# Fitting a helical minibinder to a GntR family regulator

How does a binder cover a greasy patch of protein while accommodating the charges around it? That is the problem posed by this site on a GntR family transcriptional regulator, where leucines and other nonpolar residues lie among glutamates and an arginine.

Target sequence: MIHLDYKDSRPIYEQVADRLKELMILGVLEEDVQMPSVRSLATELSINPNTIQRAYAELERNGFIYSVKGRGSFVGSISKLREQKRRELEEKVAALAAEARSLGIDKKEFTRMAEEQFGGEEIV

Starting binder: NPDVNRLRALLLSAQLLYLWLRAADGDELEAFVEAAIRVFKREVRKIRREMARARMSRRDREEAEELIEQIEEAIELMEERLEEVRREKRARQ

In silico complex, binder last:
């Protein structure tokens, strides 16, 4: 019997989702690999299918998998997801910088504000 | 102990992946299983090197070795799955 985590008190669906995310980060589950059906994986794990369904829903909400109607769920691009989130962050920073300029905040002060959020000692 | 925690997480991931590999099929399965085996062997070696440089209590070292043994058992199951996939592929040819 597989132990999802004998010392972890979190809901089982969260543990399943985290293990799948780790496999994607490790590069074992590559982009566009098809996820097993909810029913098949639930059978192999001896877990309620609703639990697997929730794990897949969490993965999809966070961009780790995507669904294709009539075909199932597939591993998303971890690199593309990271790149997309980076671009979104850059857009937010641009908007904040524009607002800061309109308030008379110069580059040095804006940079200092950002440095304070990184915790100082961890900045390299 | 951070190495023990990483081994616990790695074990759970290896066990989940093996069950995934039993549920999976398709023309690319052989390469997928091979990659899985390589990644887990690499991660175990990486953690062993970190353990060799770290001070660990006897209890933590014993737990780590037990976890490594279980991960290696999961890898052996993946290797058995790989042979099944190769036999199926040859039978189709």
């Amino acid at each position: 019997m597989i132990h999802l985590d004998y010392k972890d008190s979190r809901p089982i669906y969260e543990q399943v989702a985290d293990r799948l995310k780790e496999l994607m980060i490790l590069g074992v589950l590559e982009e566009d690999v098809q996820m097993p059906s909810v029913r098949s994986l639930a059978t192999e794990l001896s877990i309620n299918p609703n639990t697997i369904q929730r794990a897949y829903a969490e993965l999809e909400r966070n961009g780790f998998i995507y669904s294709v109607k009539g075909r199932g769920s597939f591993v998303g691009s971890i690199s593309k997801l990271r790149e997309q989130k980076r671009r979104e962050l850059e857009e937010k920073v641009a908007a904040l910088a524009a607002e800061a300029r309109s308030l008379g905040i110069d580059k040095k002060e804006f940079t200092r504000m950002a440095e304070e959020q990184f915790g100082g000692e961890e900045i390299v | 102990n951070p190495d023990v925690n990483r081994l616990r997480a790695l074990l759970l991931s290896a066990q989940l992946l093996y069950l995934w590999l039993r549920a999976a099929d398709g023309d690319e399965l052989e390469a997928f299983v091979e990659a899985a085996i390589r990644v887990f062997k690499r991660e175990v070696r990486k953690i062993r090197r970190e353990m060799a440089r770290a001070r660990m209590s006897r209890r933590d070292r014993e737990e780590a070795e037990e976890l490594i043994e279980q991960i290696e058992e999961a890898i052996e199951l993946m290797e058995e799955r790989l042979e099944e996939v190769r036999r199926e592929k040859r039978a189709r040819q």

The binder has 93 residues and meets the target with two helices. Each mutant is compared with the template, the best design up to that point. All structures and binding changes here are computed predictions, not experimental observations.

## 1. A36F

Binder A36, in the second helix, only grazes target V28. With phenylalanine here, the mutant ranks lower. It has no reliable pose to inspect, though the ring may simply lack room.

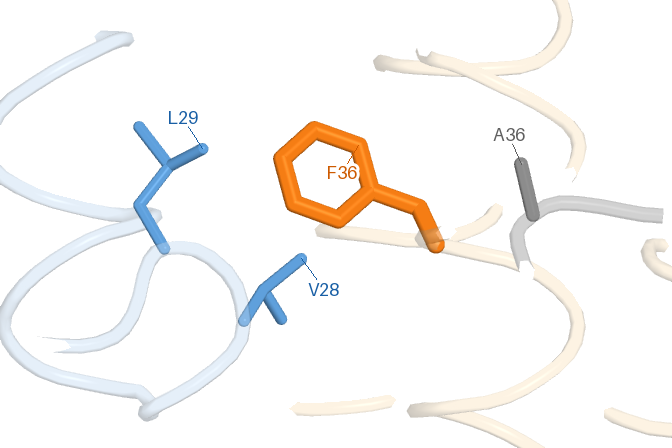
A36F near target V28 and L29, with the old side chain gray, the new one orange and target residues blue. Only one of the repeated predictions is pictured each time, with dashes for its possible hydrogen bonds; the text counts only contacts that most of the models share.

## 2. Q15L+V39M

Q15, in the binder's first helix, brushes target H3, while V39 in the second rests on target V28. The modelled interface deteriorates. No dependable bound structure emerges, and neither substitution can be blamed alone.

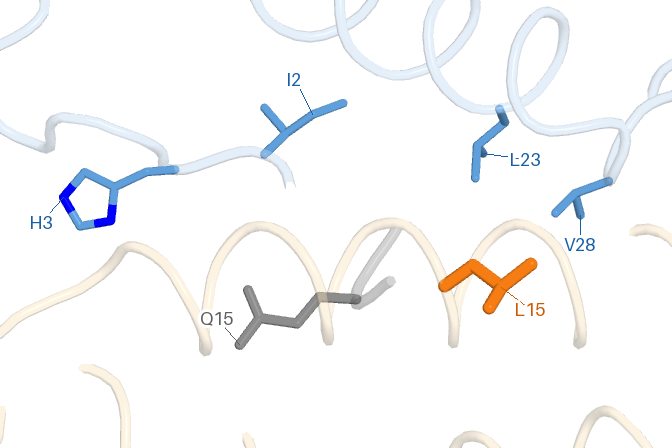
Q15L with target I2, H3, L23 and V28.

## 3. L12P

Binder L12, in the first helix, lies against target L4 and D5. The proline mutant ranks far higher and becomes the template. P12 sits against target R19, and binder F40 gains contact with target L26. Proline is compact and restricts the backbone, so it may let the helices settle differently on the target.

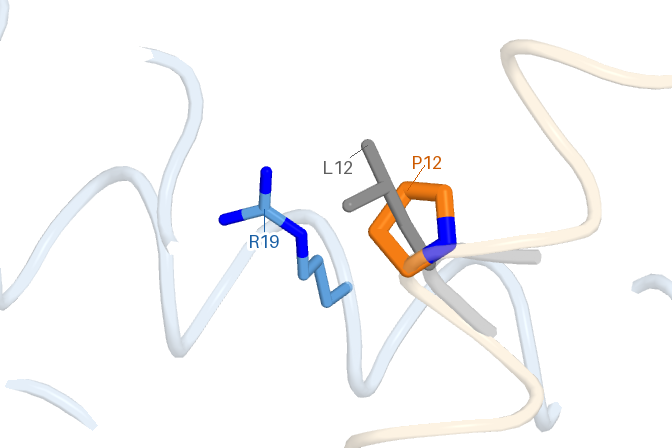
L12P beside target R19, with the old binder laid onto the new pose.

## 4. W20L+A24I

The binder's W20 spreads over target L29, V33, Q34, M35 and P36, while A24, in the following loop, skims that proline. This pair ranks lower. The new leucine meets target L20, P36 and L41, and the isoleucine leans on target P36. Losing the broad ring's coverage of the target loop is a plausible cost, although the substitutions are not separated.

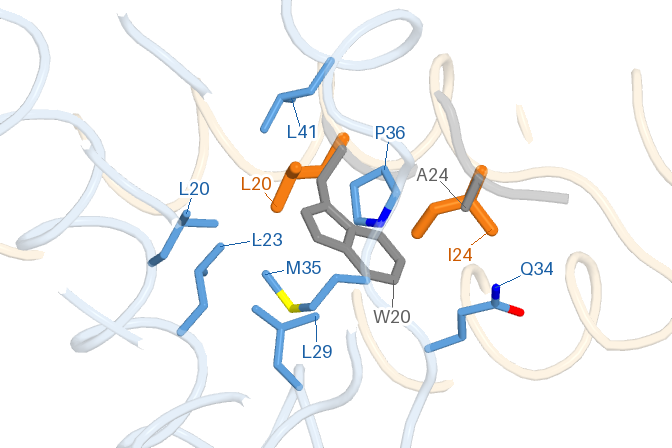
W20L+A24I with target L20, L29, M35, P36 and nearby residues.

## 5. A36V

Valine adds two methyl groups to binder A36, which lightly touches target V28. The modelled interface deteriorates sharply. V36 now presses on target V28, but binder F32 loses its contact there. Together with A36F, this suggests a tight spot where added bulk disturbs neighbouring packing.

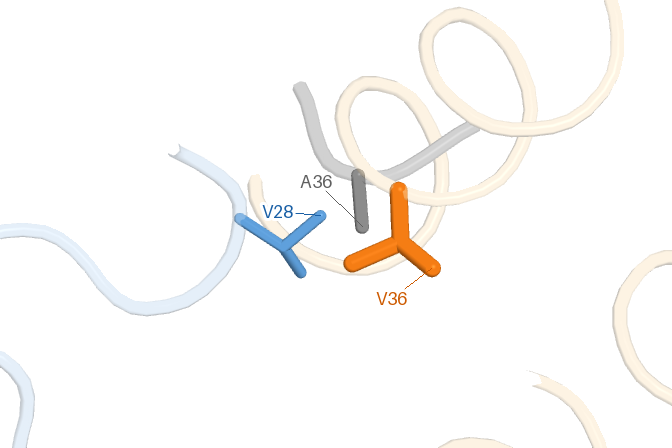
A36V beside target V28.

## 6. S13T+E50L

Binder S13 has glancing contacts with target R19, E22 and L23, as E50 does with target E121. The ranking is about the same, so the template stays. T13 hydrogen-bonds to target R19, and binder R6 gains a salt bridge to target E22, while L50 only brushes target G119. Binder A23 loses target L41, perhaps offsetting the gains.

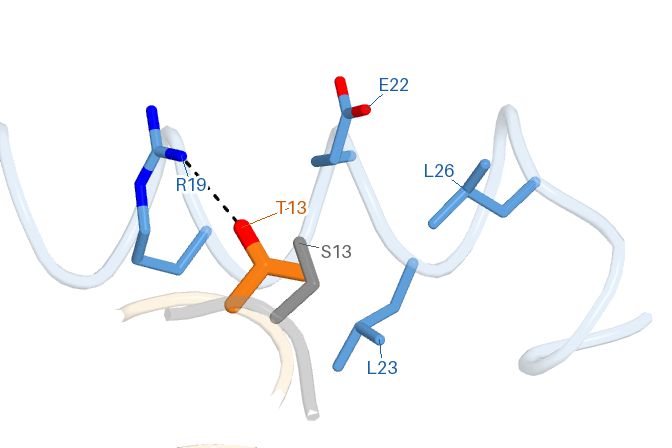
S13T with target R19, E22, L23 and L26.

## 7. L16F+A35R

Binder L16 sits among target I2, R19, L20, L23 and L45, while A35, in the second helix, has no steady partner. The modelled interface improves, and both substitutions are carried forward. F16 trades target I2 for target V16 and keeps the rest, and R35 forms a salt bridge with target E30. Fuller nonpolar packing, charge pairing or both could be responsible.

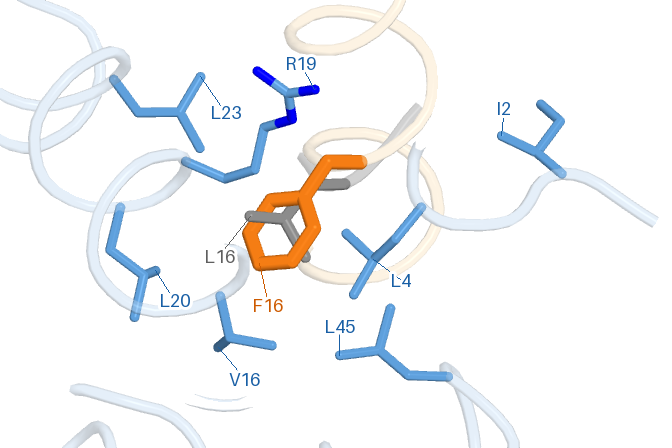
L16F among target I2, V16, R19, L20, L23 and L45.

## 8. R35P+A36L

Binder R35 pairs with target E30, and adjacent A36 just reaches target V28. This mutant ranks far lower, and its placement on the target is uncertain. Proline removes the positive charge and may distort the second helix, while leucine probably crowds position 36.

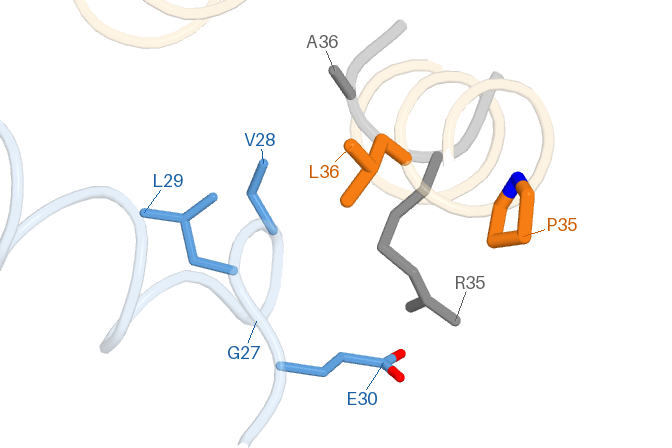
R35P+A36L with target G27, V28, L29 and E30.

## 9. F16V

The ring of binder F16 contacts target V16, R19, L20, L23 and L45. Valine in its place ranks lower. It reaches only target I2 and R19, and binder S13 loses its hydrogen bond to target E22. New hydrogen bonds from binder A9 and Q15 apparently cannot make up for the lost leucine contacts.

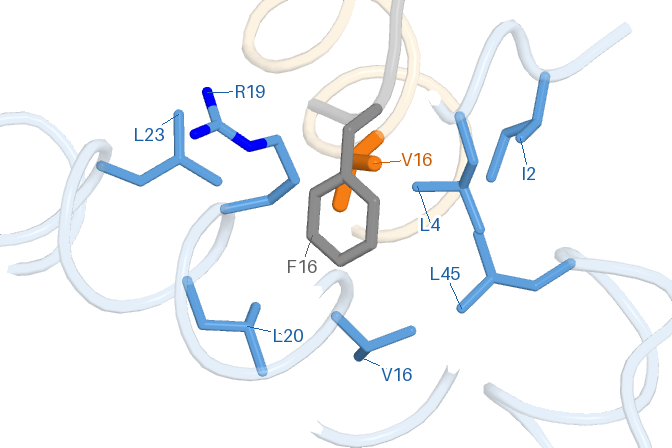
F16V among target I2, V16, R19, L20, L23 and L45.

## 10. L17A

Binder L17, in the first helix, lies across target L23 and V28. Trimming it to alanine improves the modelled interface, giving a new template. A17 still touches target L23, while binder F40 no longer does. The contacts do not explain the gain, though a smaller residue might ease crowding.

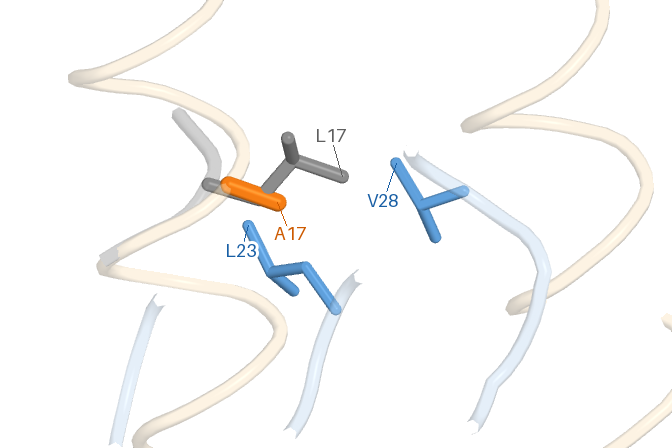
L17A with target L23 and V28.

## 11. F16K

In this template, binder F16 nestles against target R19, L20, L23 and L45. With lysine, the modelled interface deteriorates severely. K16 makes only faint contact with target R19, L23 and L45, and binder W20 loses target M35. A positive charge is probably poorly suited to a leucine patch beside an arginine.

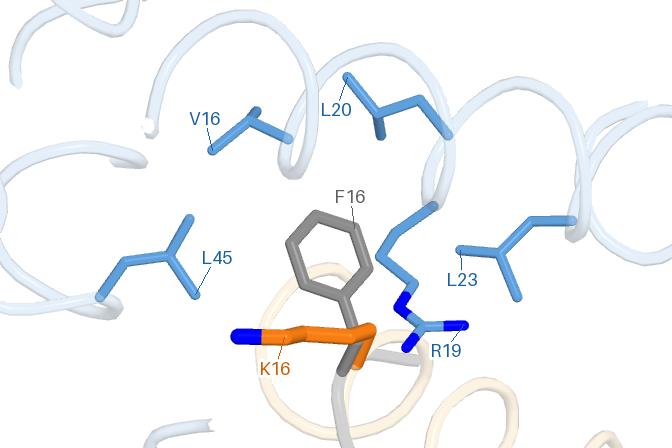
F16K among target V16, R19, L20, L23 and L45.

## 12. L10I

Binder L10, in the first helix, rests on target L26. Its isomer isoleucine ranks about level and is not kept. I10 has no lasting target contact, while binder L19 picks up target I2. The original contact therefore seems dispensable.

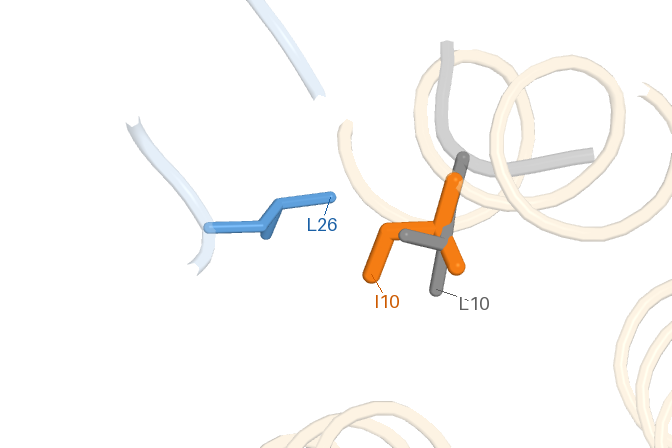
L10I beside target L26.

## 13. L19K

Binder L19 touches target H3 and L45. Lysine leaves the ranking essentially unchanged, and the template keeps leucine. K19 lies along target I2, E44 and L45. This position is probably nearer the rim than position 16, letting lysine's carbon chain pack while its charge stays in water.

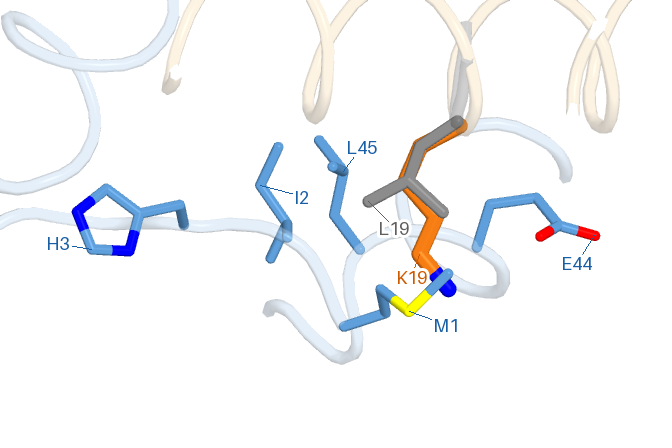
L19K with target M1, I2, H3, E44 and L45.

## 14. E50Q+R53H

In the binder's second helix, E50 grazes target G120 and R53 hydrogen-bonds to that glycine's backbone. The modelled interface holds steady, and neither substitution is retained. Both new residues lack stable target contacts, suggesting that this hold on the target's tail contributes little.

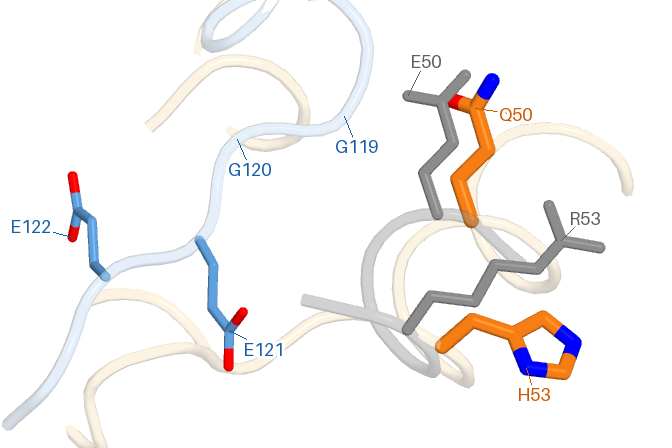
E50Q+R53H with target G119, G120, E121 and E122.

## 15. W20F+F32V

Binder W20 covers target L29, V33, M35 and P36, and F32, in the second helix, also meets target V33. The mutant ranks higher and takes over as the template. F20 gives up target V33 but adds target L20 and L23, while V32 maintains contact with target V33. The smaller ring may fit better among the leucines, but the credit could also belong to V32.

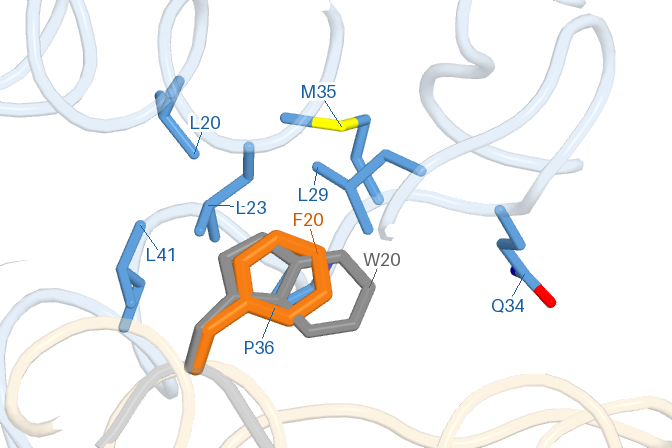
W20F with target L20, L23, L29, M35, P36 and nearby residues.

## 16. F16I+F20I

Binder F16 and F20 share target L20 and L23, and together stretch from target I2 and L45 to target M35 and P36. Replacing both with isoleucine makes the modelled interface deteriorate. I16 retains only target R19, and I20 only target L20 and P36. Hydrophobicity alone seems insufficient without the reach of the rings.

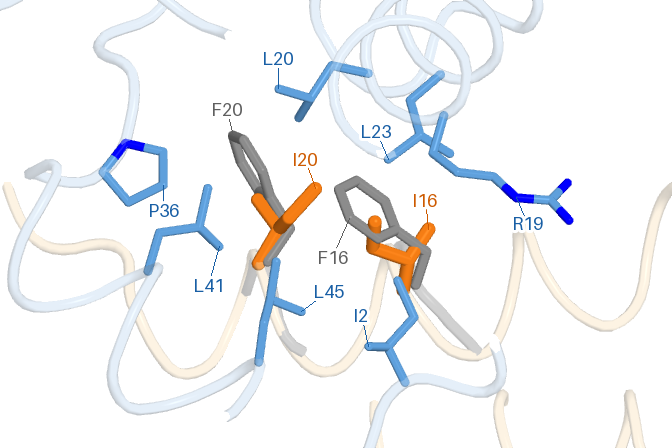
F16I+F20I among target I2, R19, L20, L23, P36, L41 and L45.

## 17. S13P

Binder S13 hydrogen-bonds to target E22. The proline mutant ranks much the same, so serine stays. P13 cannot make that bond and instead touches target L26. As the threonine mutant also suggests, this position seems to tolerate different small side chains.

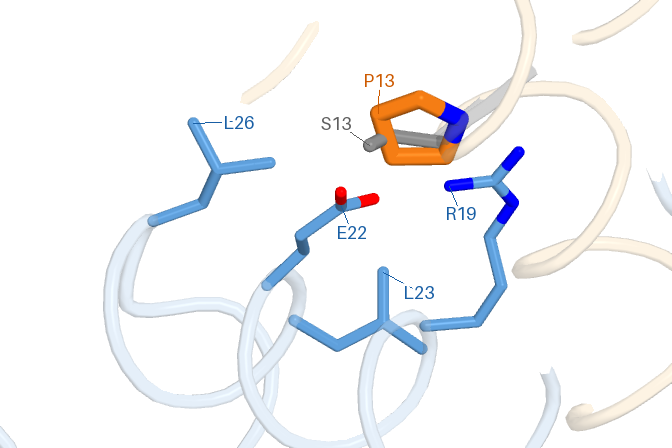
S13P with target R19, E22, L23 and L26.

## What this target wants from a binder

The best design is mutant 15, which carries L12P+L16F+L17A+W20F+F32V+A35R. It ranks far higher than the start, and its interface is predicted with confidence.

Final binder: NPDVNRLRALLPSAQFAYLFLRAADGDELEAVVERAIRVFKREVRKIRREMARARMSRRDREEAEELIEQIEEAIELMEERLEEVRREKRARQ

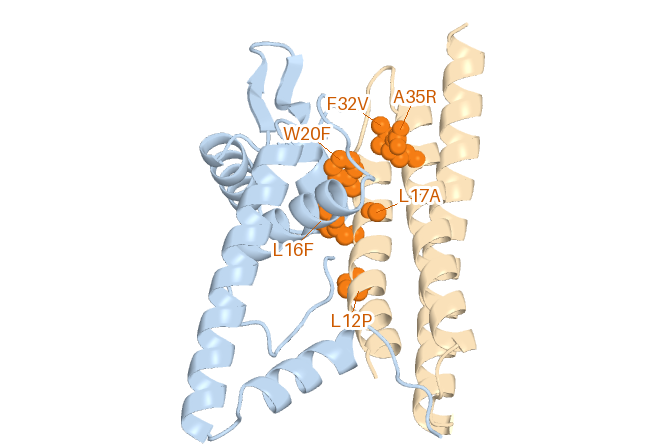
The final complex, with the target pale blue, the binder pale orange and side chains that differ from the start as orange spheres.

The predictions favor aromatic rings at binder positions 16 and 20. Phenylalanines there share target L20 and L23, with F16 extending to target L45 and F20 to target L29, M35 and P36. The evidence is cleaner for position 16, since position 20 never changes alone.

Around this core they favor compact residues: proline at 12 against target R19, alanine at 17 against target L23, and alanine at 36 near target V28. In the second helix, valine at 32 meets target V33 and arginine at 35 pairs with target E30, though neither benefit is isolated. Binder V39 and F40 add nonpolar cover over target L26 and V28.

Binder positions 10, 13, 19, 50 and 53 tolerate the substitutions tried. What the predictions disfavor is a short or positively charged side chain at 16, aliphatic replacements for the central rings, extra bulk at 36 and, less certainly, proline at 35 or the Q15L+V39M pair.